# Fitting a nanobody to an AlpA-family regulator

A protein surface that mixes hydrophobic side chains, charged groups and exposed backbone poses a chemical problem: a binder must cover the nonpolar parts without leaving polar groups stripped of water and unpaired. The site considered here, formed by helices and loops of an AlpA-family transcriptional regulator from Pseudomonadota, was such a surface. All structures and binding outcomes below were predicted by computation, and none was measured in an assay.

Target sequence: MAQRTDTSTIPDALKNFDSLPDSANVRQSVVQGLVGCSAATVWRMVKRGSLPAPRKLSERVTTWNVGELRKALAE

Starting nanobody: QVQLQESGGGLVQAGGSLRLSCKASGISSRILRTTWYRQAPGKERELVALILGRGGTETVDSVKGRFTISRDNVQNTVYLEMNNLKPEDTAVYYCNALLSRGFQQYWGQGTQVTVSS

Co-folded model of the target and the binder:
């Protein structure tokens, strides 16, 4: 076994999430890492209200607010 | 010294049931979510189910209606109840927890589930 793909793909932005201010925004890959799920599951949770809705900074850039993510995960 | 320990795996005939447990010890901060993954030989690790600290749950379509995730906050244990098991469910099952202090992830060592036809 040459390598473990799941270990090598853990996003660095997730490792730094704790240091981000509540006003910061992160992309979908960080949200997927926080929840531990696929893109499809992220969107299902947004639709159900378990995760906050994202904001589009541009046509190509969809982000989530860090403060809202912290609130959605914590009780 | 946060540790996750999976248990409850084993050999079962198709159509059978198992309940996996993921017990967390050494917890010094809140668990924000717990996920179950599985990895079959020659395949990539895949998500099976998750539960958020606020109680919301999700399961992937391939196990929807057959697997149920739940949590006992007193024992810091998350369960995966697996019903109507099929040979394609054969895999090592891992739990992963995200803790609030430092937003650090922890992995269990895995438990083998083998479903014979």
């Amino acid at each position: 076994m040459a390598q473990r793909t799941d270990t090598s793909t853990i996003p660095d932005a997730l490792k730094n999430f704790d240091s981000l201010p509540d006003s910061a925004n992160v992309r979908q890959s960080v949200v997927q890492g926080l929840v531990g799920c696929s893109a499809a599951t992220v969107w299902r949770m947004v639709k159900r209200g378990s995760l906050p809705a994202p904001r589009k900074l541009s046509e190509r850039v969809t982000t989530w607010n860090v403060g809202e993510l912290r609130k959605a995960l914590a009780e | 010294q946060v540790q996750l320990q999976e248990s409850g795996g084993g050999l079962v005939q198709a159509g059978g049931s198992l309940r996996l447990s993921c017990k967390a010890s050494g917890i010094s901060s809140r668990i924000l979510r717990t996920t179950w993954y599985r990895q079959a030989p020659g395949k990539e690790r895949e998500l099976v189910a998750l539960i958020l600290g606020r109680g919301g749950t999700e399961t992937v379509d391939s196990v929807k209606g057959r697997f149920t995730i739940s949590r006992d906050n007193v024992q810091n244990t998350v369960y995966l109840e697996m019903n109507n098991l099929k040979p394609e469910d054969t895999a090592v099952y891992y739990c992963n927890a995200l803790l609030s202090r430092g937003f650090q992830q922890y992995w269990g060592q895995g438990t083998q589930v083998t479903v014979s036809s």

Residues are numbered sequentially along each chain, without an antibody numbering scheme. Each nanobody mutant was made from, and compared with, the best design so far, called the parent sequence.

## 1. R54S/F103G

This pair of mutations was computed to be favorable. The starting nanobody could not be placed reliably on the target, but the mutant could. Ser54 in CDR2 hydrogen-bonded to the backbone of target Ala72, and its own backbone paired with that of target Leu73. Gly103 in CDR3 only grazed target Leu14 and Lys15. Removing bulk may have let the loops approach, although neither mutation was tested alone. Both were carried forward.

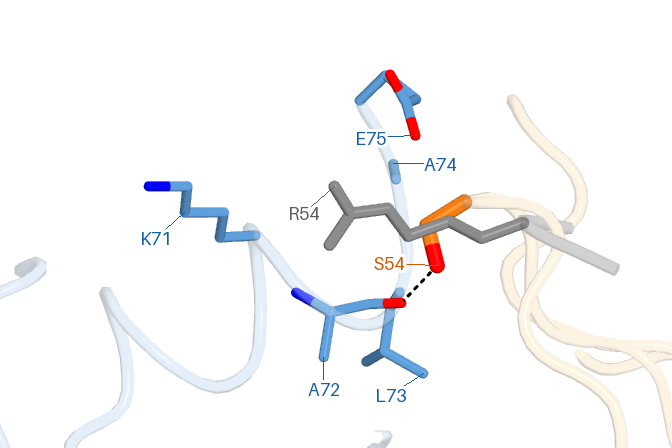
R54S, with the old side chain in gray, the new one in orange and target residues Lys71 to Glu75 in blue. In every panel, a dashed line is a polar contact in that particular model; some don't hold up in repeat predictions, and the text doesn't count them.

## 2. L98H

Histidine at position 98 was computed to be strongly unfavorable. Leu98 in CDR3 had rested against target Leu34, whereas the mutant had no dependable binding arrangement. A polar ring was probably a poor substitute in this contact between aliphatic side chains.

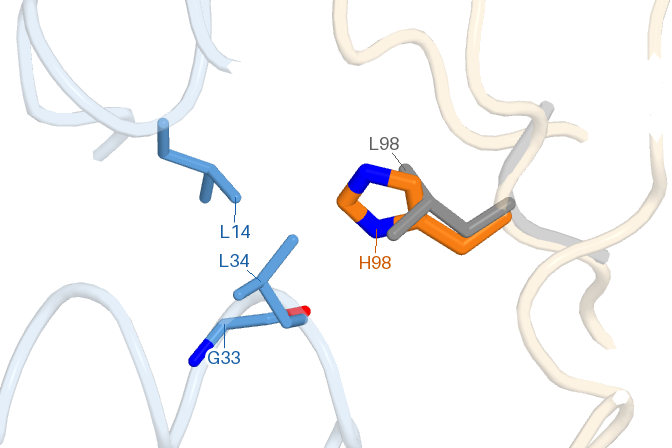
L98H with target Leu14, Gly33 and Leu34.

## 3. S54M/G102Q

Together, these mutations were computed to be highly unfavorable. The binder's Ser54 had bonded to the target backbone, and its Gly102 had brushed target Lys15 and Asp18. The mutant could not be positioned with confidence. Loss of the serine hydroxyl, loss of glycine's flexibility or added bulk could each have been responsible.

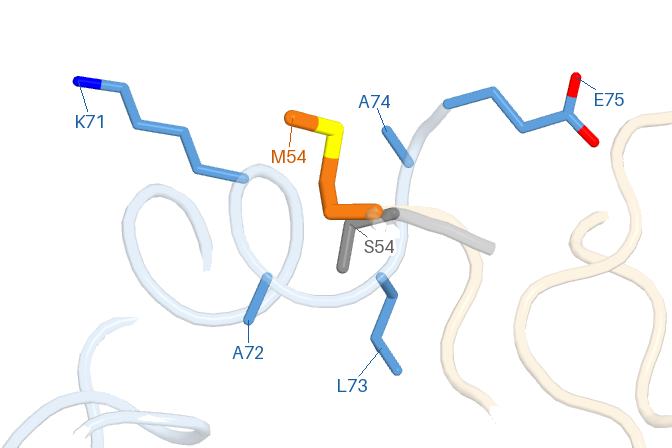
S54M beside target Lys71 to Glu75.

## 4. L32Y

The change to tyrosine was computed to be strongly favorable. Leu32 in CDR1 had packed against target Leu73, while Tyr32 reached both Leu73 and Phe17. The larger aromatic side chain apparently covered this hydrophobic patch more fully. The binder's Leu52 also gained contact with target Ala72, and the backbone of its Ser54 switched partners from target Leu73 to Ala72. Tyr32 entered the parent sequence.

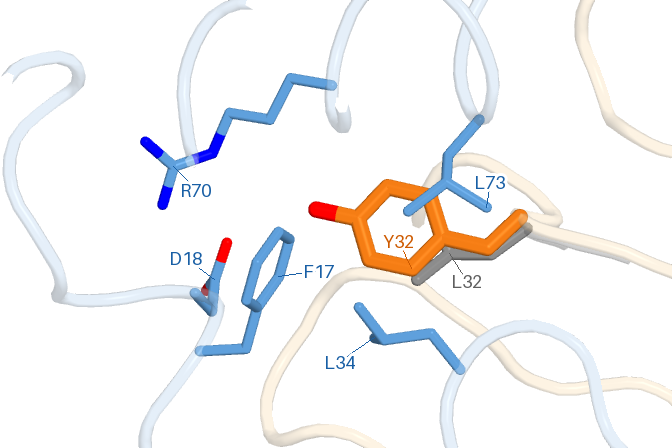
L32Y among target Phe17, Asp18, Leu34, Arg70 and Leu73.

## 5. G53K/T57S

This CDR2 double mutant was computed to be very unfavorable. The binder's Gly53 had lain lightly against target residues 72 to 75, and its Thr57 had skimmed target Arg48. No reliable complex emerged afterward. Lysine may have lacked room beside the target chain, but its effect was not separated from that of T57S.

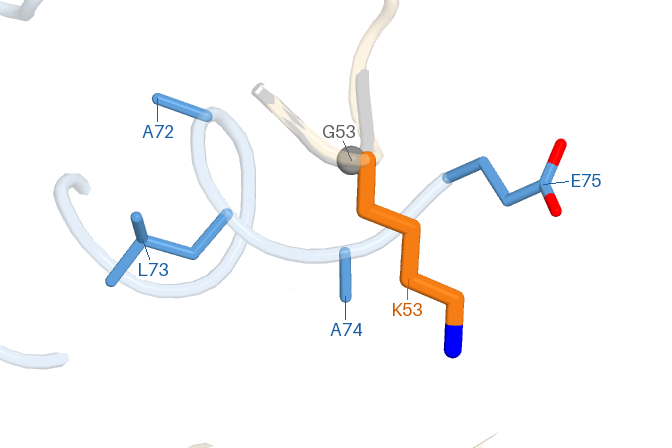
G53K laid onto the parent's pose, with target Ala72 to Glu75.

## 6. G103W

Tryptophan here was computed to be strongly unfavorable. The binder's Gly103 had scarcely met target Leu14 and Lys15, whereas Trp103 packed against both, plus target Ile10 and Gly33. These added contacts did not explain the result. A bulky residue may have disturbed a CDR3 conformation that glycine allowed.

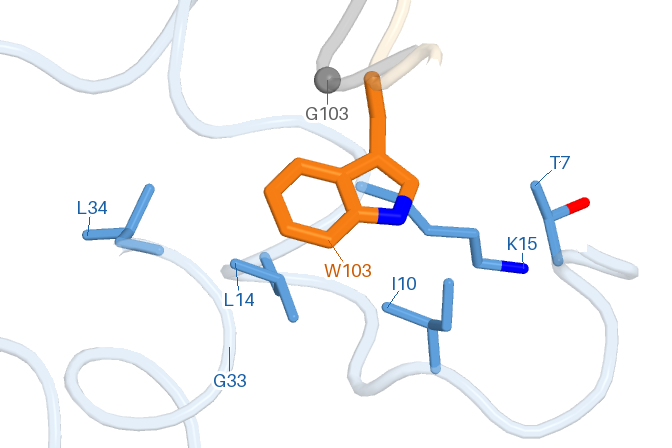
G103W with target Ile10, Leu14, Lys15 and Gly33.

## 7. R30M/I31F

The combination was computed to be unfavorable by a wide margin. In CDR1, Arg30 had packed against target Ala74, and Met30 met target Glu75 instead. Binder residue 31 stayed at the fringe of target Leu73, and the backbone of binder Gly102 gained a hydrogen bond to target Asp18. Losing a positive charge near the acidic end of the target chain may have mattered, but the contacts gave no clear cause.

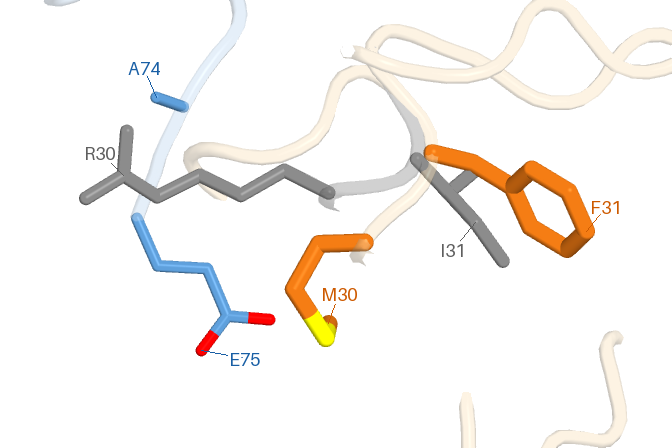
R30M/I31F near target Ala74 and Glu75.

## 8. R33V

Shortening this CDR1 side chain was computed to be highly unfavorable. The binder's Arg33 had hydrogen-bonded to the backbone of target Gly33, Leu34 and Val35 while packing against Val35. Valine kept only the packing, and binder Leu52 lost contact with target Ala72. Arginine can donate hydrogen bonds to several carbonyls at once, and valine's inability to do so probably accounted for the penalty.

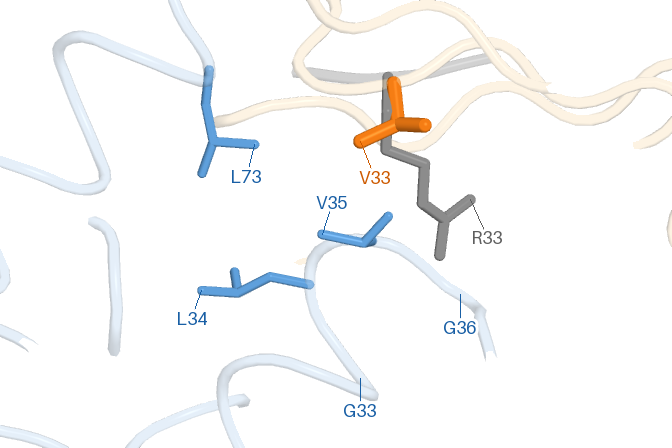
R33V with target Gly33 to Gly36 and Leu73.

## 9. R101P

Proline in CDR3 was computed to be strongly unfavorable. The binder's Arg101 had made only glancing contact with target Asp18, yet the mutant had no well-defined placement. Proline may have distorted the loop, or a longer-range charge attraction may have been lost.

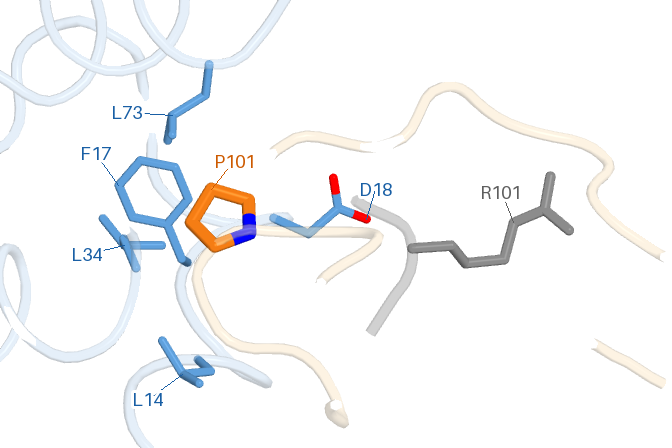
R101P laid onto the parent's pose, with target Leu14, Phe17 and Asp18.

## 10. E58Y

This mutation was computed to be unfavorable. Glu58 in CDR2 had packed against target Thr41, Arg44 and Met45 and formed salt bridges with Arg44 and Arg48. Tyrosine packed against all four but lacked the charge for either bridge, the likely source of the cost. Binder Leu52 also lost contact with target Val35. New links, from the binder's Thr57 backbone to target Ser50 and from its Asp61 to target Arg48, did not compensate.

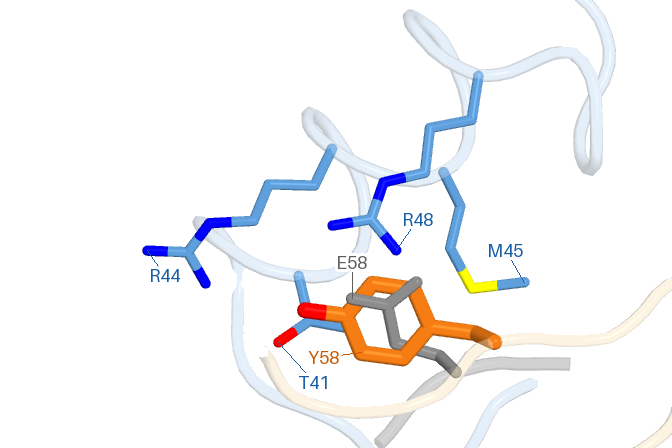
E58Y facing target Thr41, Arg44, Met45 and Arg48.

## 11. I31Q/E58R

These two mutations were computed to be very unfavorable. The binder's Ile31 had hardly touched target Leu73, while its Glu58 had paired with target Arg44 and Arg48. The mutant yielded no trustworthy pose. Repulsion between arginines was a plausible cause, though a contribution from I31Q could not be excluded.

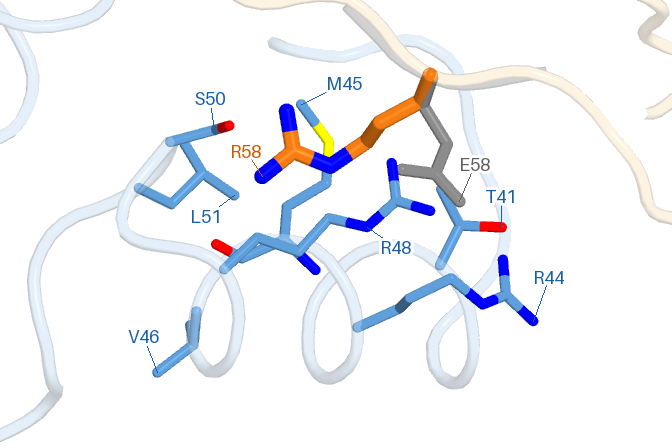
E58R laid onto the parent's pose, with target Thr41, Arg44, Met45 and Arg48.

## 12. L50V

The smaller valine was computed to be favorable. Leu50 in CDR2 had contacted target Val35 and Met45, whereas Val50 contacted Cys37 and Met45. The binder's Leu47, Leu52 and Glu58 gained packing against target Thr41, Leu51 and Arg48, respectively. A compact hydrophobic side chain may have let the surrounding surface settle closer. Val50 was carried forward.

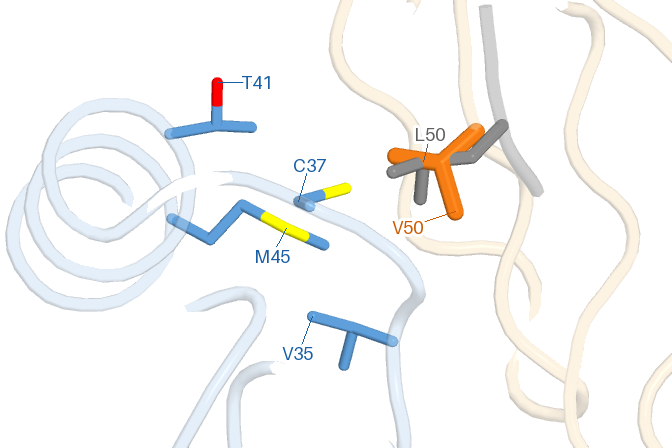
L50V with target Val35, Cys37, Thr41 and Met45.

## 13. G56A

Adding a methyl group was computed to be neutral. Either residue at this CDR2 position just brushed target Ser50. The binder's Leu52 lost contact with target Leu51 and Ala72, suggesting that those contacts contributed little. The parent sequence kept glycine.

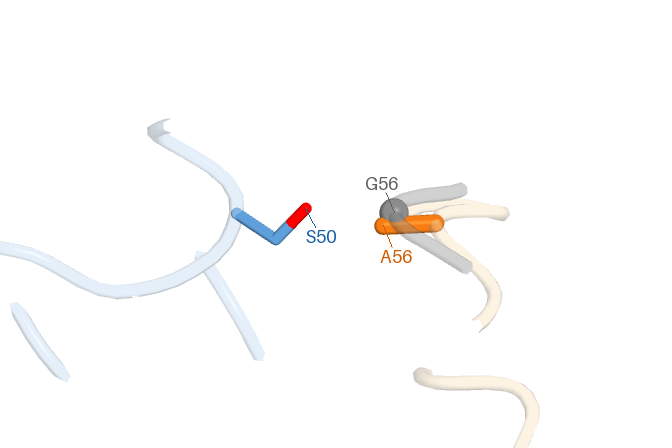
G56A beside target Ser50.

## 14. I31F

On its own, I31F was computed to be essentially neutral and was not retained. Like isoleucine, phenylalanine grazed target Leu73, and it also just reached Glu75. The binder's Gly102 backbone gained a hydrogen bond to target Asp18, while its Leu52 left target Ala72. This result pointed to R30M as the likelier liability in mutant 7, although the parent sequence had since changed.

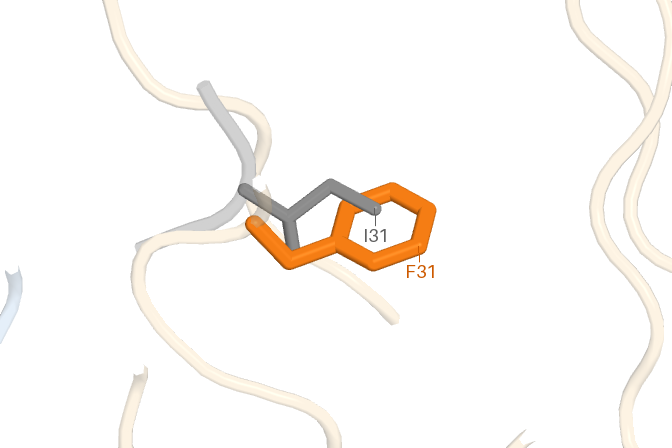
I31F, with no target residue close enough to be drawn.

## 15. Y32S

Replacing the ring with serine was computed to be unfavorable. In this parent sequence, Tyr32 had packed against target Phe17 and Leu73 and hydrogen-bonded to Asp18. Serine kept the Leu73 contact and bonded to target Glu75 instead. The binder's Ser100 also gained contact with Glu75, while its Leu52 lost target Ala72. Like leucine earlier, serine fell short of Phe17, which probably helped explain the preference for tyrosine.

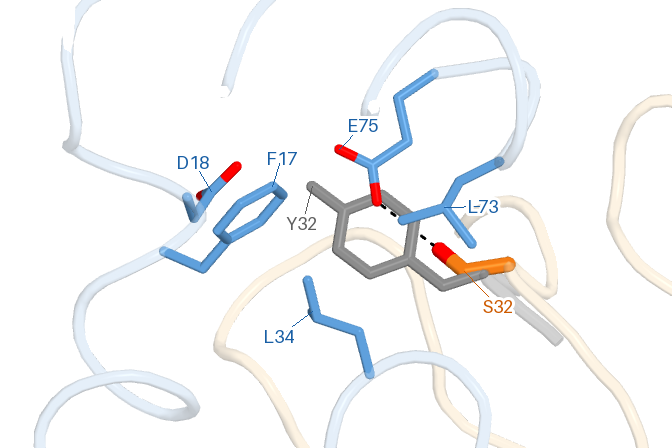
Y32S among target Phe17, Asp18, Leu73 and Glu75.

## 16. G53E

Glutamate at position 53 was computed to be strongly unfavorable. The binder's Gly53 had skirted target residues 72 to 75, and the mutant could not be placed reliably. Repulsion from target Glu75 was possible, but the lysine-containing mutant 5 had fared similarly, so limited space or a need for glycine's backbone geometry fitted both cases better.

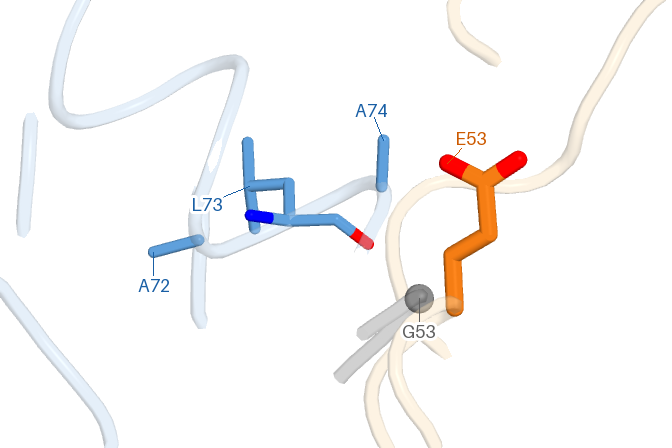
G53E beside target Ala72, Leu73 and Ala74.

## What this target wants from a binder

The best design overall was mutant 12, carrying L32Y/L50V/R54S/F103G. Its predicted binding was far more favorable than that of the start, and its interface was modelled with confidence.

Final sequence: QVQLQESGGGLVQAGGSLRLSCKASGISSRIYRTTWYRQAPGKERELVAVILGSGGTETVDSVKGRFTISRDNVQNTVYLEMNNLKPEDTAVYYCNALLSRGGQQYWGQGTQVTVSS

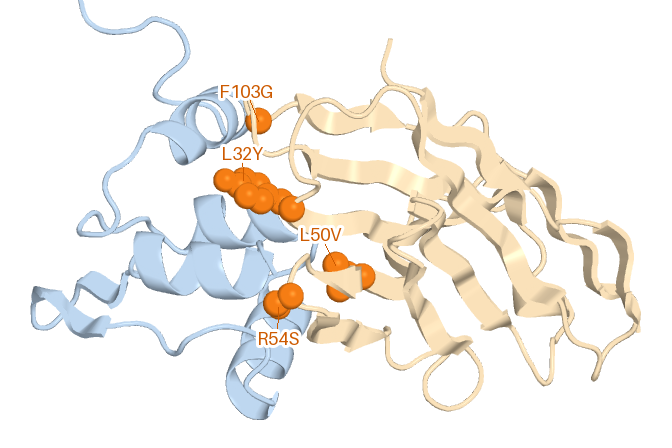
The final complex, with the target in pale blue, the binder in pale orange and side chains that differ from the start as orange spheres.

The predictions favored a hydrophobic center of well-matched side chains. The binder's aromatic Tyr32 spanned target Phe17 and Leu73, its compact Val50 met target Cys37 and Met45, and its Leu98 covered target Leu34. Binder Leu47 and Leu52 extended this packing but were never varied.

Around that center, the predictions favored specific polar partners on the binder: Arg33 for the backbone of target Gly33 and Leu34, acidic Glu58 for target Arg44 and Arg48, and probably a small hydrogen-bonding residue at 54 for the backbone of target Ala72. In the framework, Tyr37 bonded to the backbone of target Gly36 and Asp61 paired with target Arg44, while Lys64 lay near the like charge of target Arg48. None of these three was tested.

Binder positions 31 and 56 tolerated phenylalanine and alanine, respectively. Otherwise, the predictions favored keeping glycine at 53 and 103 and probably arginine at 30, and avoiding histidine at 98, proline at 101, a short side chain at 32 or 33, and loss of the negative charge at 58.